Designing a minibinder against HypC

A binder for the bacterial hydrogenase maturation factor HypC faces a mixed surface. The site spans strands, loops and a helix, with hydrophobic side chains lying among glutamates and exposed backbone groups. The chemical problem is to cover the hydrophobic parts without leaving their polar neighbors cut off from both water and hydrogen-bonding partners.

Target sequence: MCLAIPARLVELQADQQGVVDLSGVRKTISLALMADAVVGDYVIVHVGYAIGKIDPEEAERTLRLFAELERVQPPASEPMHGMNIHQEPA

The starting binder, a helical protein of 78 residues: SGPYKAMVDRMIPFLRSKGENKKANSLAKNRDDVAELARAMRDGDAEGTVRTIKKLQKKGADMSFILYVIIFIIKMLN

In silico complex, binder last:
Amino acid sequence: MCLAIPARLVELQADQQGVVDLSGVRKTISLALMADAVVGDYVIVHVGYAIGKIDPEEAERTLRLFAELERVQPPASEPMHGMNIHQEPA
Amino acid sequence: SGPYKAMVDRMIPFLRSKGENKKANSLAKNRDDVAELARAMRDGDAEGTVRTIKKLQKKGADMSFILYVIIFIIKMLN
């Protein structure tokens, strides 16, 4: 499932719509969830809506954090056993 | 539901351990909506997706960060 294909906003239109360039194909999508979108923004499109902008600085930090979490994530069959003997700070 | 919430619950203390307290607090505040958004997006539930995004936006959630959380959760749950 391709949930997070970035698309470049290339045109603003009436009725909260816009045209994006999505992997080389232009598509009209709804901007009803993104009041501050401008031409040139890279947006994530899902189910015909632009649902979020790409913030490059935040993306870089977040992806580094998640790569670290992925390395320490136990297999799904064992996630609950290790937590019982560990008190997590509130 | 259950597995999505479990992933959110694991991410919160991890973020705190990295000094990302604002991100951890945002995730804790929006725990149920983040889990529901992940479910709705994975299931192709368009109405649930839009509805839950509007809830998160009304609460002032940082949608850029939350979307990366959602992508990570879906990746980890296969």
């Amino acid at each position: 499932m391709c949930l997070a294909i970035p698309a470049r906003l290339v045109e603003l239109q009436a009725d909260q719509q816009g045209v994006v360039d999505l992997s080389g194909v232009r598509k009209t999508i709804s901007l009803a969830l993104m009041a501050d979108a401008v031409v040139g923004d890279y947006v994530i499109v899902h189910v015909g809506y632009a649902i979020g902008k790409i913030d490059p600085e935040e993306a870089e930090r977040t992806l580094r954090l998640f790569a670290e979490l992925e390395r320490v994530q136990p297999p799904a069959s064992e996630p609950m056993h290790g937590m019982n003997i560990h008190q997590e700070p509130a | 539901s259950g597995p999505y919430k479990a992933m959110v619950d694991r991410m919160i203390p991890f973020l705190r351990s990295k000094g990302e307290n604002k991100k951890a607090n945002s995730l804790a505040k929006n725990r149920d909506d983040v889990a529901e958004l992940a479910r709705a997006m994975r299931d192709g539930d368009a109405e649930g997706t839009v509805r839950t995004i509007k809830k998160l936006q009304k609460k002032g959630a940082d949608m850029s960060f939350i979307l990366y959380v959602i992508i990570f959760i879906i990746k980890m749950l296969n």

All structures and binding outcomes here come from computation, and none from experiment. Each variant is made from, and compared with, the best design so far, called the reference.

1. The swap S64Q, in binder helix 4, comes out behind in the prediction. Binder Ser64 only grazes target Lys53 and Asp55. Glutamine is longer and could reach further, but the variant cannot be placed reliably on the target, so no contacts are available to explain the result. The starting design remains the reference.

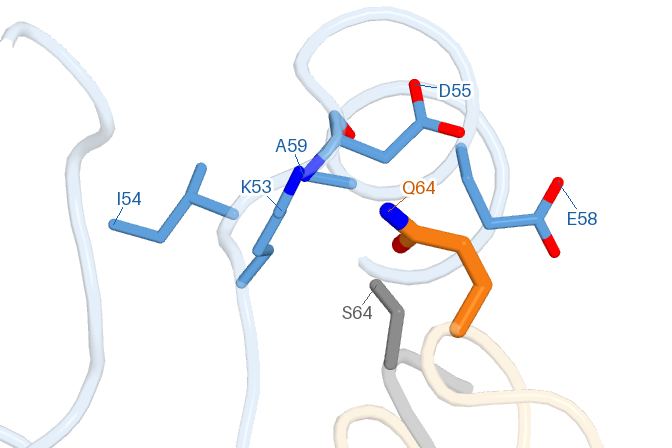
S64Q laid onto the reference pose near target Lys53, Ile54 and Asp55, with the old side chain gray, the new one orange and target residues blue. Only one of the repeated predictions is pictured each time, with dashes for its possible hydrogen bonds; some don't hold up in repeat predictions, and the text doesn't count them.

2. With I53V and V69S, the modelled interface improves. In binder helix 3, Val53 lies against target Leu33 and Ile51, as isoleucine does, and in helix 4, Ser69 preserves the contact with target Phe66. Binder Thr49 also gains a contact with target Val47. Smaller side chains may let the helices settle more comfortably, though neither swap can be credited alone. Both enter the reference.

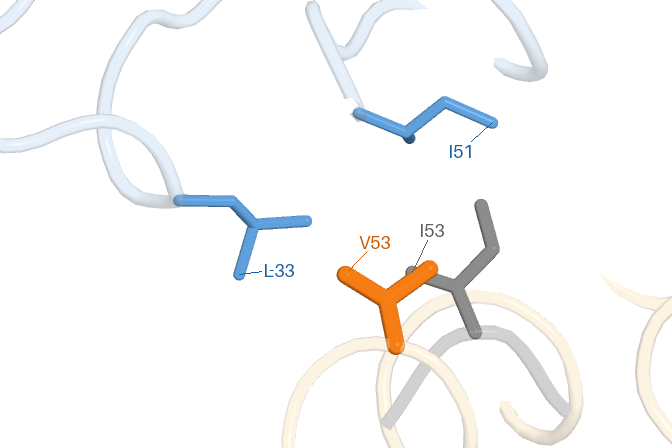
I53V beside target Leu33 and Ile51.

3. Combining M41Y with L67V leaves the prediction about level. Like methionine, binder Tyr41 in helix 2 touches target His46 and Ile51 and makes a backbone hydrogen bond to His46, a bond that needs no particular side chain. Binder Val67 retains leucine's contacts with target Ile44 and Ile51 but falls short of Gly52. Much the same strand surface stays covered, which may explain the tie. Neither swap is kept.

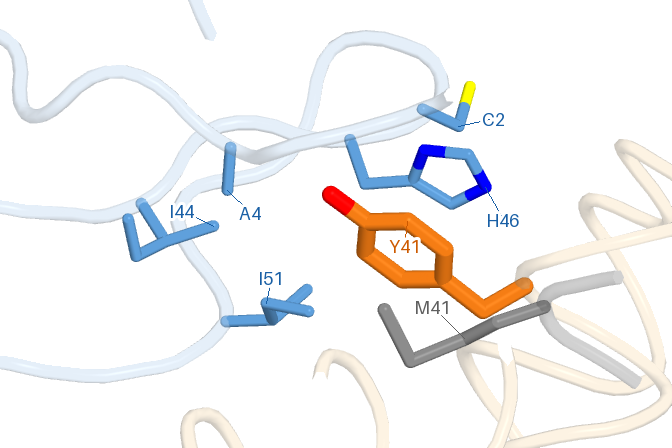
M41Y with target Ile44, His46 and Ile51.

4. The variant carrying A46E and F72Y comes out roughly even with the reference. Binder Glu46 adds target Tyr49 to alanine's contact with Val47. Binder Tyr72 stays on target Phe66 and Leu69 but loses Glu70, while binder Arg10 picks up target Gln73. An aromatic ring still covers the hydrophobic face of the target helix, probably preserving what matters there. The reference is unchanged.

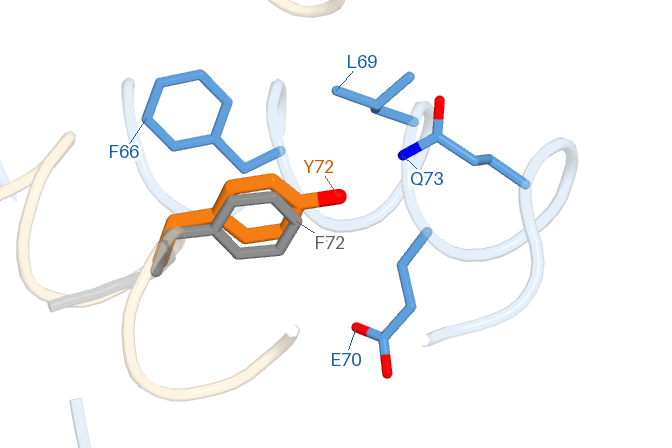
F72Y among target Phe66, Leu69, Glu70 and Gln73.

5. Together, F14M and L67R are predicted to destabilize the complex severely. In the reference, binder Phe14 rests on target Leu65, Glu68 and Leu69, and binder Leu67 on target Ile44, Ile51 and Gly52. The variant yields no trustworthy bound structure. A plausible cause is that arginine brings a charge to a nonpolar patch with nothing to compensate it, but a contribution from Met14 cannot be excluded. Both swaps are discarded.

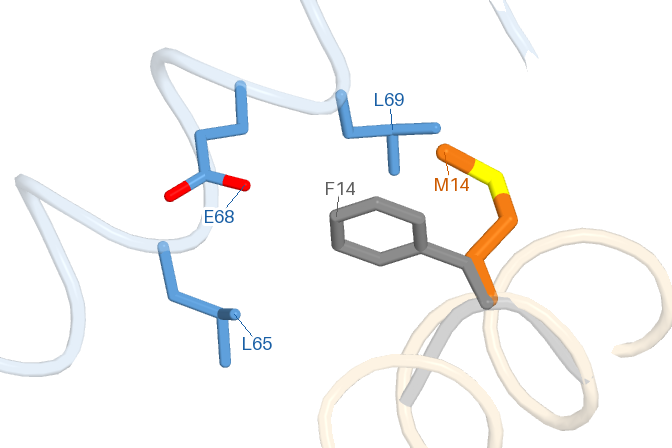
F14M superimposed on the reference pose, with target Leu65, Glu68 and Leu69.

6. When A46I is paired with F72R, the modelled interface deteriorates. Binder residue 46 shifts from target Val47 to Tyr49. Binder Arg72 still touches target Phe66 and forms a salt bridge with Glu70, but it leaves Leu69, and binder Lys75 loses its own bridge to that glutamate. Other contacts come and go, including the loss of binder Val53's contact with target Ile51. The variant seems to exchange one salt bridge for another at the cost of hydrophobic packing, and it is set aside.

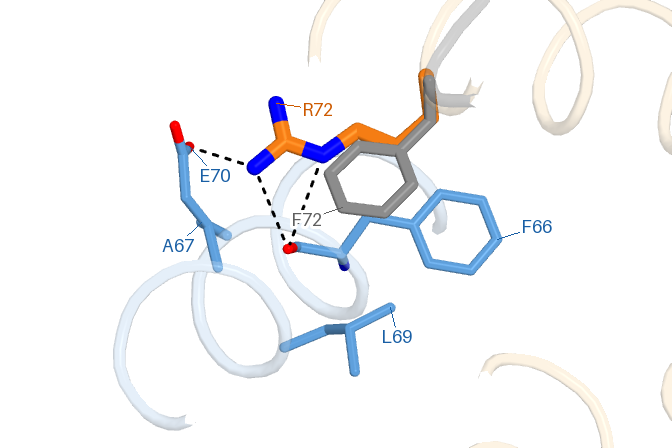
F72R facing target Phe66, Leu69 and Glu70.

7. S64Q, now made in a binder carrying Val53 and Ser69, comes out ahead in the prediction. Here binder Ser64 touches target Ile54 and hydrogen-bonds to the backbone of Lys53. Gln64 gives up that bond and lies against both residues. Nearby, binder Tyr68 gains a hydrogen bond to the backbone of target Asp55 and trades target Leu63 for Glu58. The same swap falls behind in variant 1, so its effect depends on the surrounding sequence, perhaps through the seating of helix 4. Gln64 joins the reference.

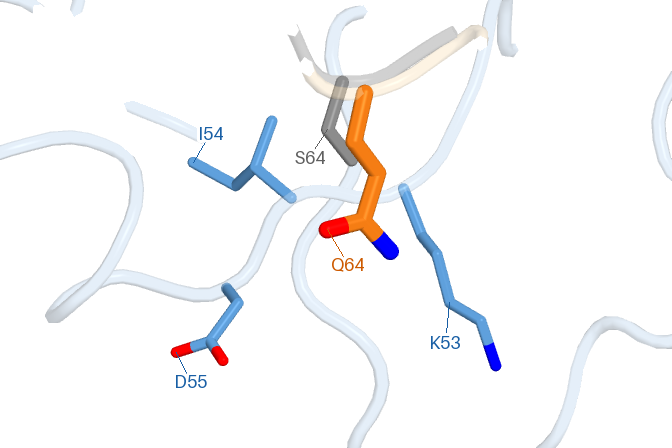
S64Q alongside target Lys53, Ile54 and Asp55.

8. The swaps K54L and Y68L are predicted to stabilize the complex. Binder residue 54 meets target Leu33 before and after, but leucine offers this hydrophobic neighbor an uncharged partner. Binder Leu68 keeps tyrosine's contacts with target Ile54, Ala59 and Thr62, while binder Gln64 takes over the contact with target Glu58 and the hydrogen bond to the Asp55 backbone. Packing and hydrogen bonding may be better served by separate residues, although the share of each swap is unknown. Both are carried forward.

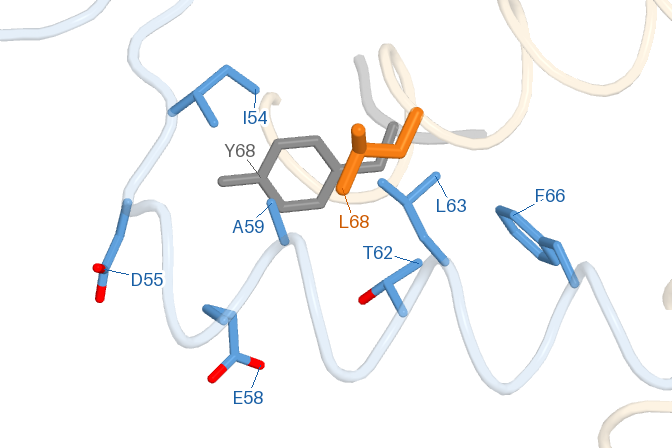
Y68L with target Ile54, Asp55, Glu58, Ala59 and Thr62.

9. G44E and I70A together improve the modelled interface. Binder residue 44, in a loop, only brushes target His46 and Val47 as either glycine or glutamate, and binder residue 70 has no lasting contact with the target in either form. Elsewhere, binder Met11 gains target Leu69 while some other contacts lapse. The contacts do not readily explain this result. The pair becomes part of the reference.

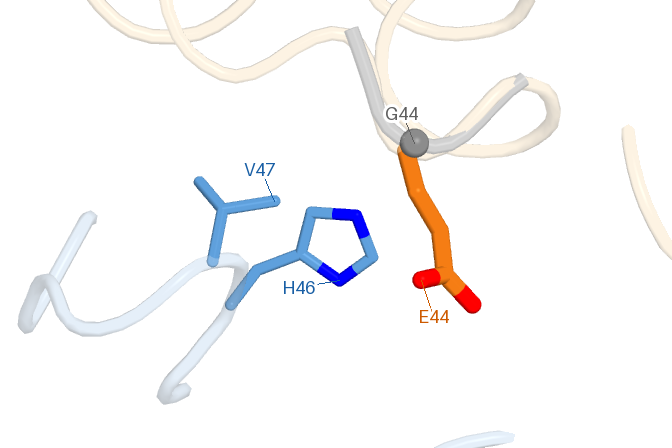
G44E near target His46 and Val47.

10. L15I, in binder helix 1, makes little difference to the prediction. Ile15 rests on target Leu65, which leucine scarcely reaches, but binder Glu20 loses its contact with the same residue. Binder Arg10 gains a hydrogen bond to target Gln73, and binder Phe14 reaches target Val72. These adjustments along the target helix appear to bring no net benefit, and Leu15 stays.

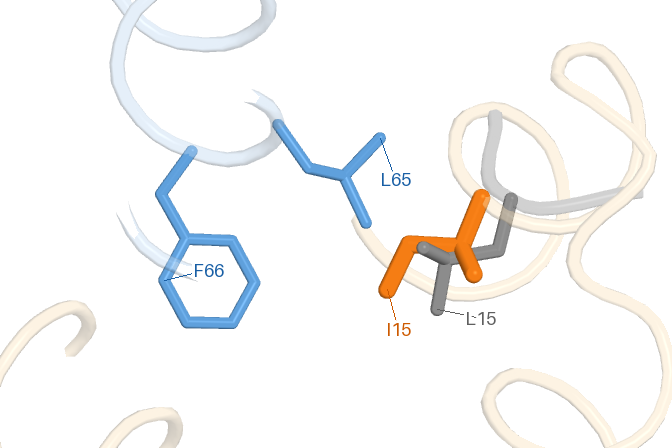
L15I next to target Leu65 and Phe66.

11. With Q64E, the modelled interface holds steady. Binder Glu64 keeps the contact with target Ile54 and a hydrogen bond to the Asp55 backbone, and it also touches target Glu58. Binder Val53 loses target Ile51. Glutamate and glutamine have similar reach, and both can accept a hydrogen bond, which suggests that these properties matter more here than charge. The reference retains Gln64.

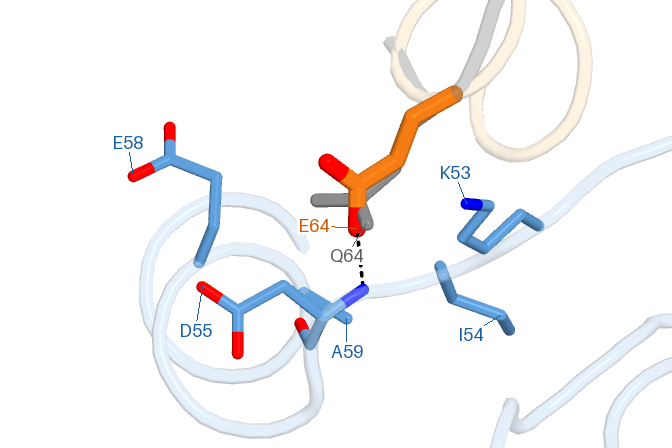
Q64E with target Ile54, Asp55 and Glu58.

12. The pair E44N and I71M comes out neither ahead nor behind in the prediction. Binder Asn44 remains at the fringe of target His46 and Val47, so a negative charge there seems dispensable. At binder position 71, methionine touches target Ala4 where isoleucine touches Leu3, exchanging one nonpolar partner for another. Neither swap is adopted.

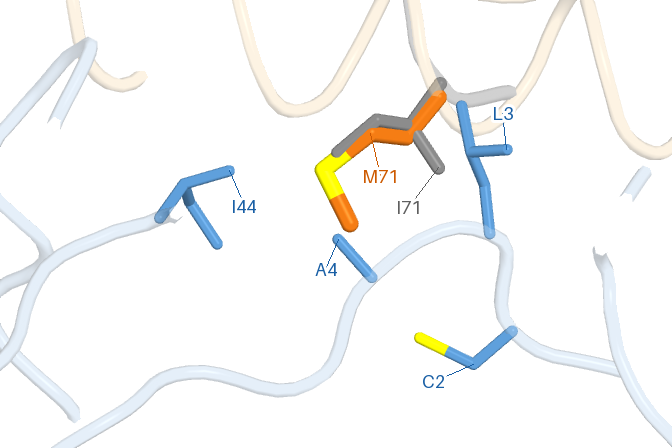
I71M beside target Cys2, Leu3, Ala4 and Ile44.

13. Introducing L54Y and L67Y is predicted to destabilize the complex. Binder Tyr54 stays on target Leu33. Binder Tyr67 keeps target Ile51, leaves Gly52, and reaches Ile44 and His46, hydrogen-bonding to the histidine. Despite further gains elsewhere, binder Met41 loses both its backbone hydrogen bond to target His46 and its contact with Ile51, and binder Thr49 parts from target Val47. The larger ring at 67 may make its contacts by displacing established ones, though its effect is not separated from that of Tyr54. Both leucines stay.

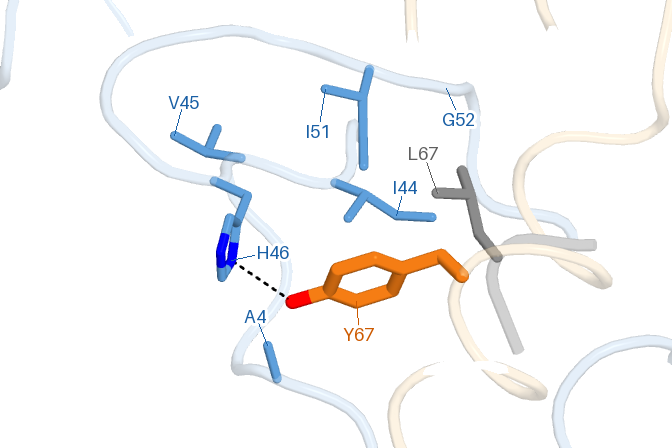
L67Y against target Ile44, His46, Ile51 and Gly52.

14. After F14I, the prediction is essentially unchanged. Binder Phe14 spans target Leu65, Glu68 and Leu69, whereas Ile14 meets Leu69 and Val72. Binder Leu15 and Lys18 also come into contact with target Leu69, possibly compensating for the missing ring. This tolerance points toward Arg67 as the main problem in variant 5, without proving it. Phe14 is retained.

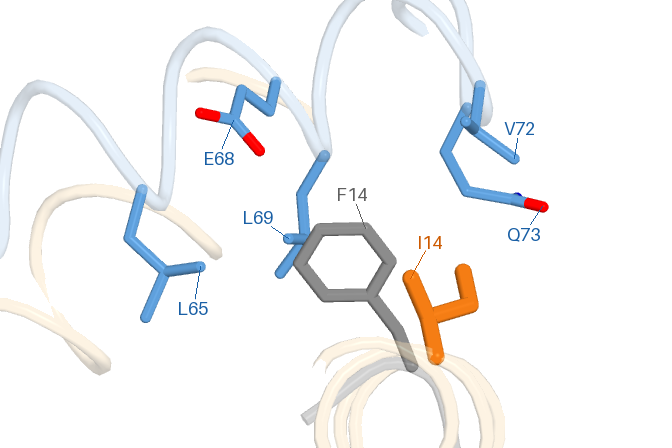
F14I along target Leu65, Glu68, Leu69 and Val72.

15. The variant with V53F and N78T falls far behind in the prediction. Binder residue 78, at the end of the chain, makes no persistent target contact before or after. Binder Phe53 still touches target Leu33 and Ile51, but binder Thr49 loses target Val47 and binder Leu67 loses target Gly52. The ring probably wedges the surfaces apart. A preference for small size would also fit variant 2, although neither variant changes position 53 alone. The reference stands.

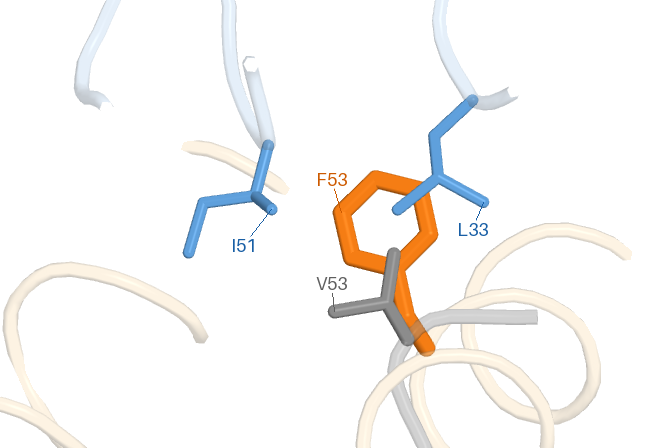
V53F with target Leu33 and Ile51.

16. M7I and M76Y leave the modelled interface about as favorable as before. Binder Met7 only skims target Leu69, and Ile7 has no regular partner. Binder Tyr76 gives up methionine's packing against target Glu70 and Gln73 for a hydrogen bond to the Gln73 backbone and contacts with Pro74 and Pro75. The old and new interactions appear to be of similar worth, and the swaps are not kept.

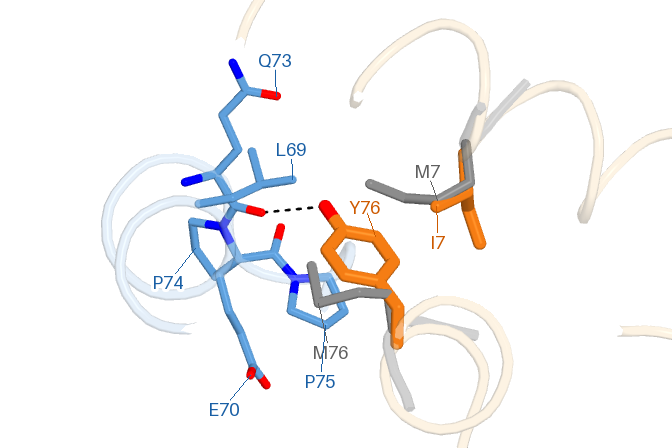
M76Y and M7I with target Leu69, Glu70, Gln73, Pro74 and Pro75.

The best design overall is variant 9, which carries G44E, I53V, K54L, S64Q, Y68L, V69S and I70A. It comes out far ahead of the starting binder in the prediction, and its interface is modelled with confidence.

Final sequence: SGPYKAMVDRMIPFLRSKGENKKANSLAKNRDDVAELARAMRDEDAEGTVRTVLKLQKKGADMQFILLSAIFIIKMLN

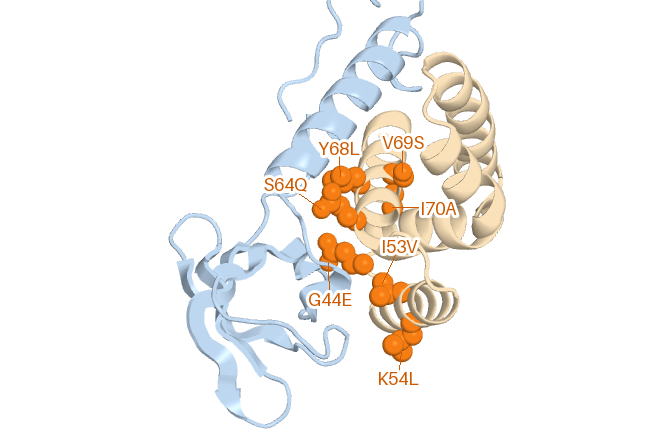
The final complex, with the target pale blue, the binder pale orange and side chains that differ from the start as orange spheres.

Over the target's strands and neighboring Leu33, the predictions favor hydrophobic side chains of modest size. Binder Val50, Val53 and Leu54 gather around target Leu33, while binder Met41, Val53 and Leu67 cover target Ile51. Along the target helix, binder Met11, Phe14, Phe65, Leu68 and Phe72 supply the nonpolar surface. Position 14 also accepts isoleucine, and position 72 appears suited to an aromatic ring.

The favored polar groups have definite partners. Glutamine or glutamate at binder position 64 bonds to the backbone of target Asp55, given suitable neighbors, and binder Gln57 bonds to that of target Leu33. Binder Met41 makes a backbone hydrogen bond to target His46, and binder Lys18 and Lys75 pair with target Glu68 and Glu70, respectively. As far as paired swaps can show, the predictions disfavor a bulky ring at binder position 53, arginine or tyrosine at 67, and arginine at 72. A new hydrogen bond or salt bridge is expected to offer little if it displaces an existing one and disturbs the hydrophobic packing around it.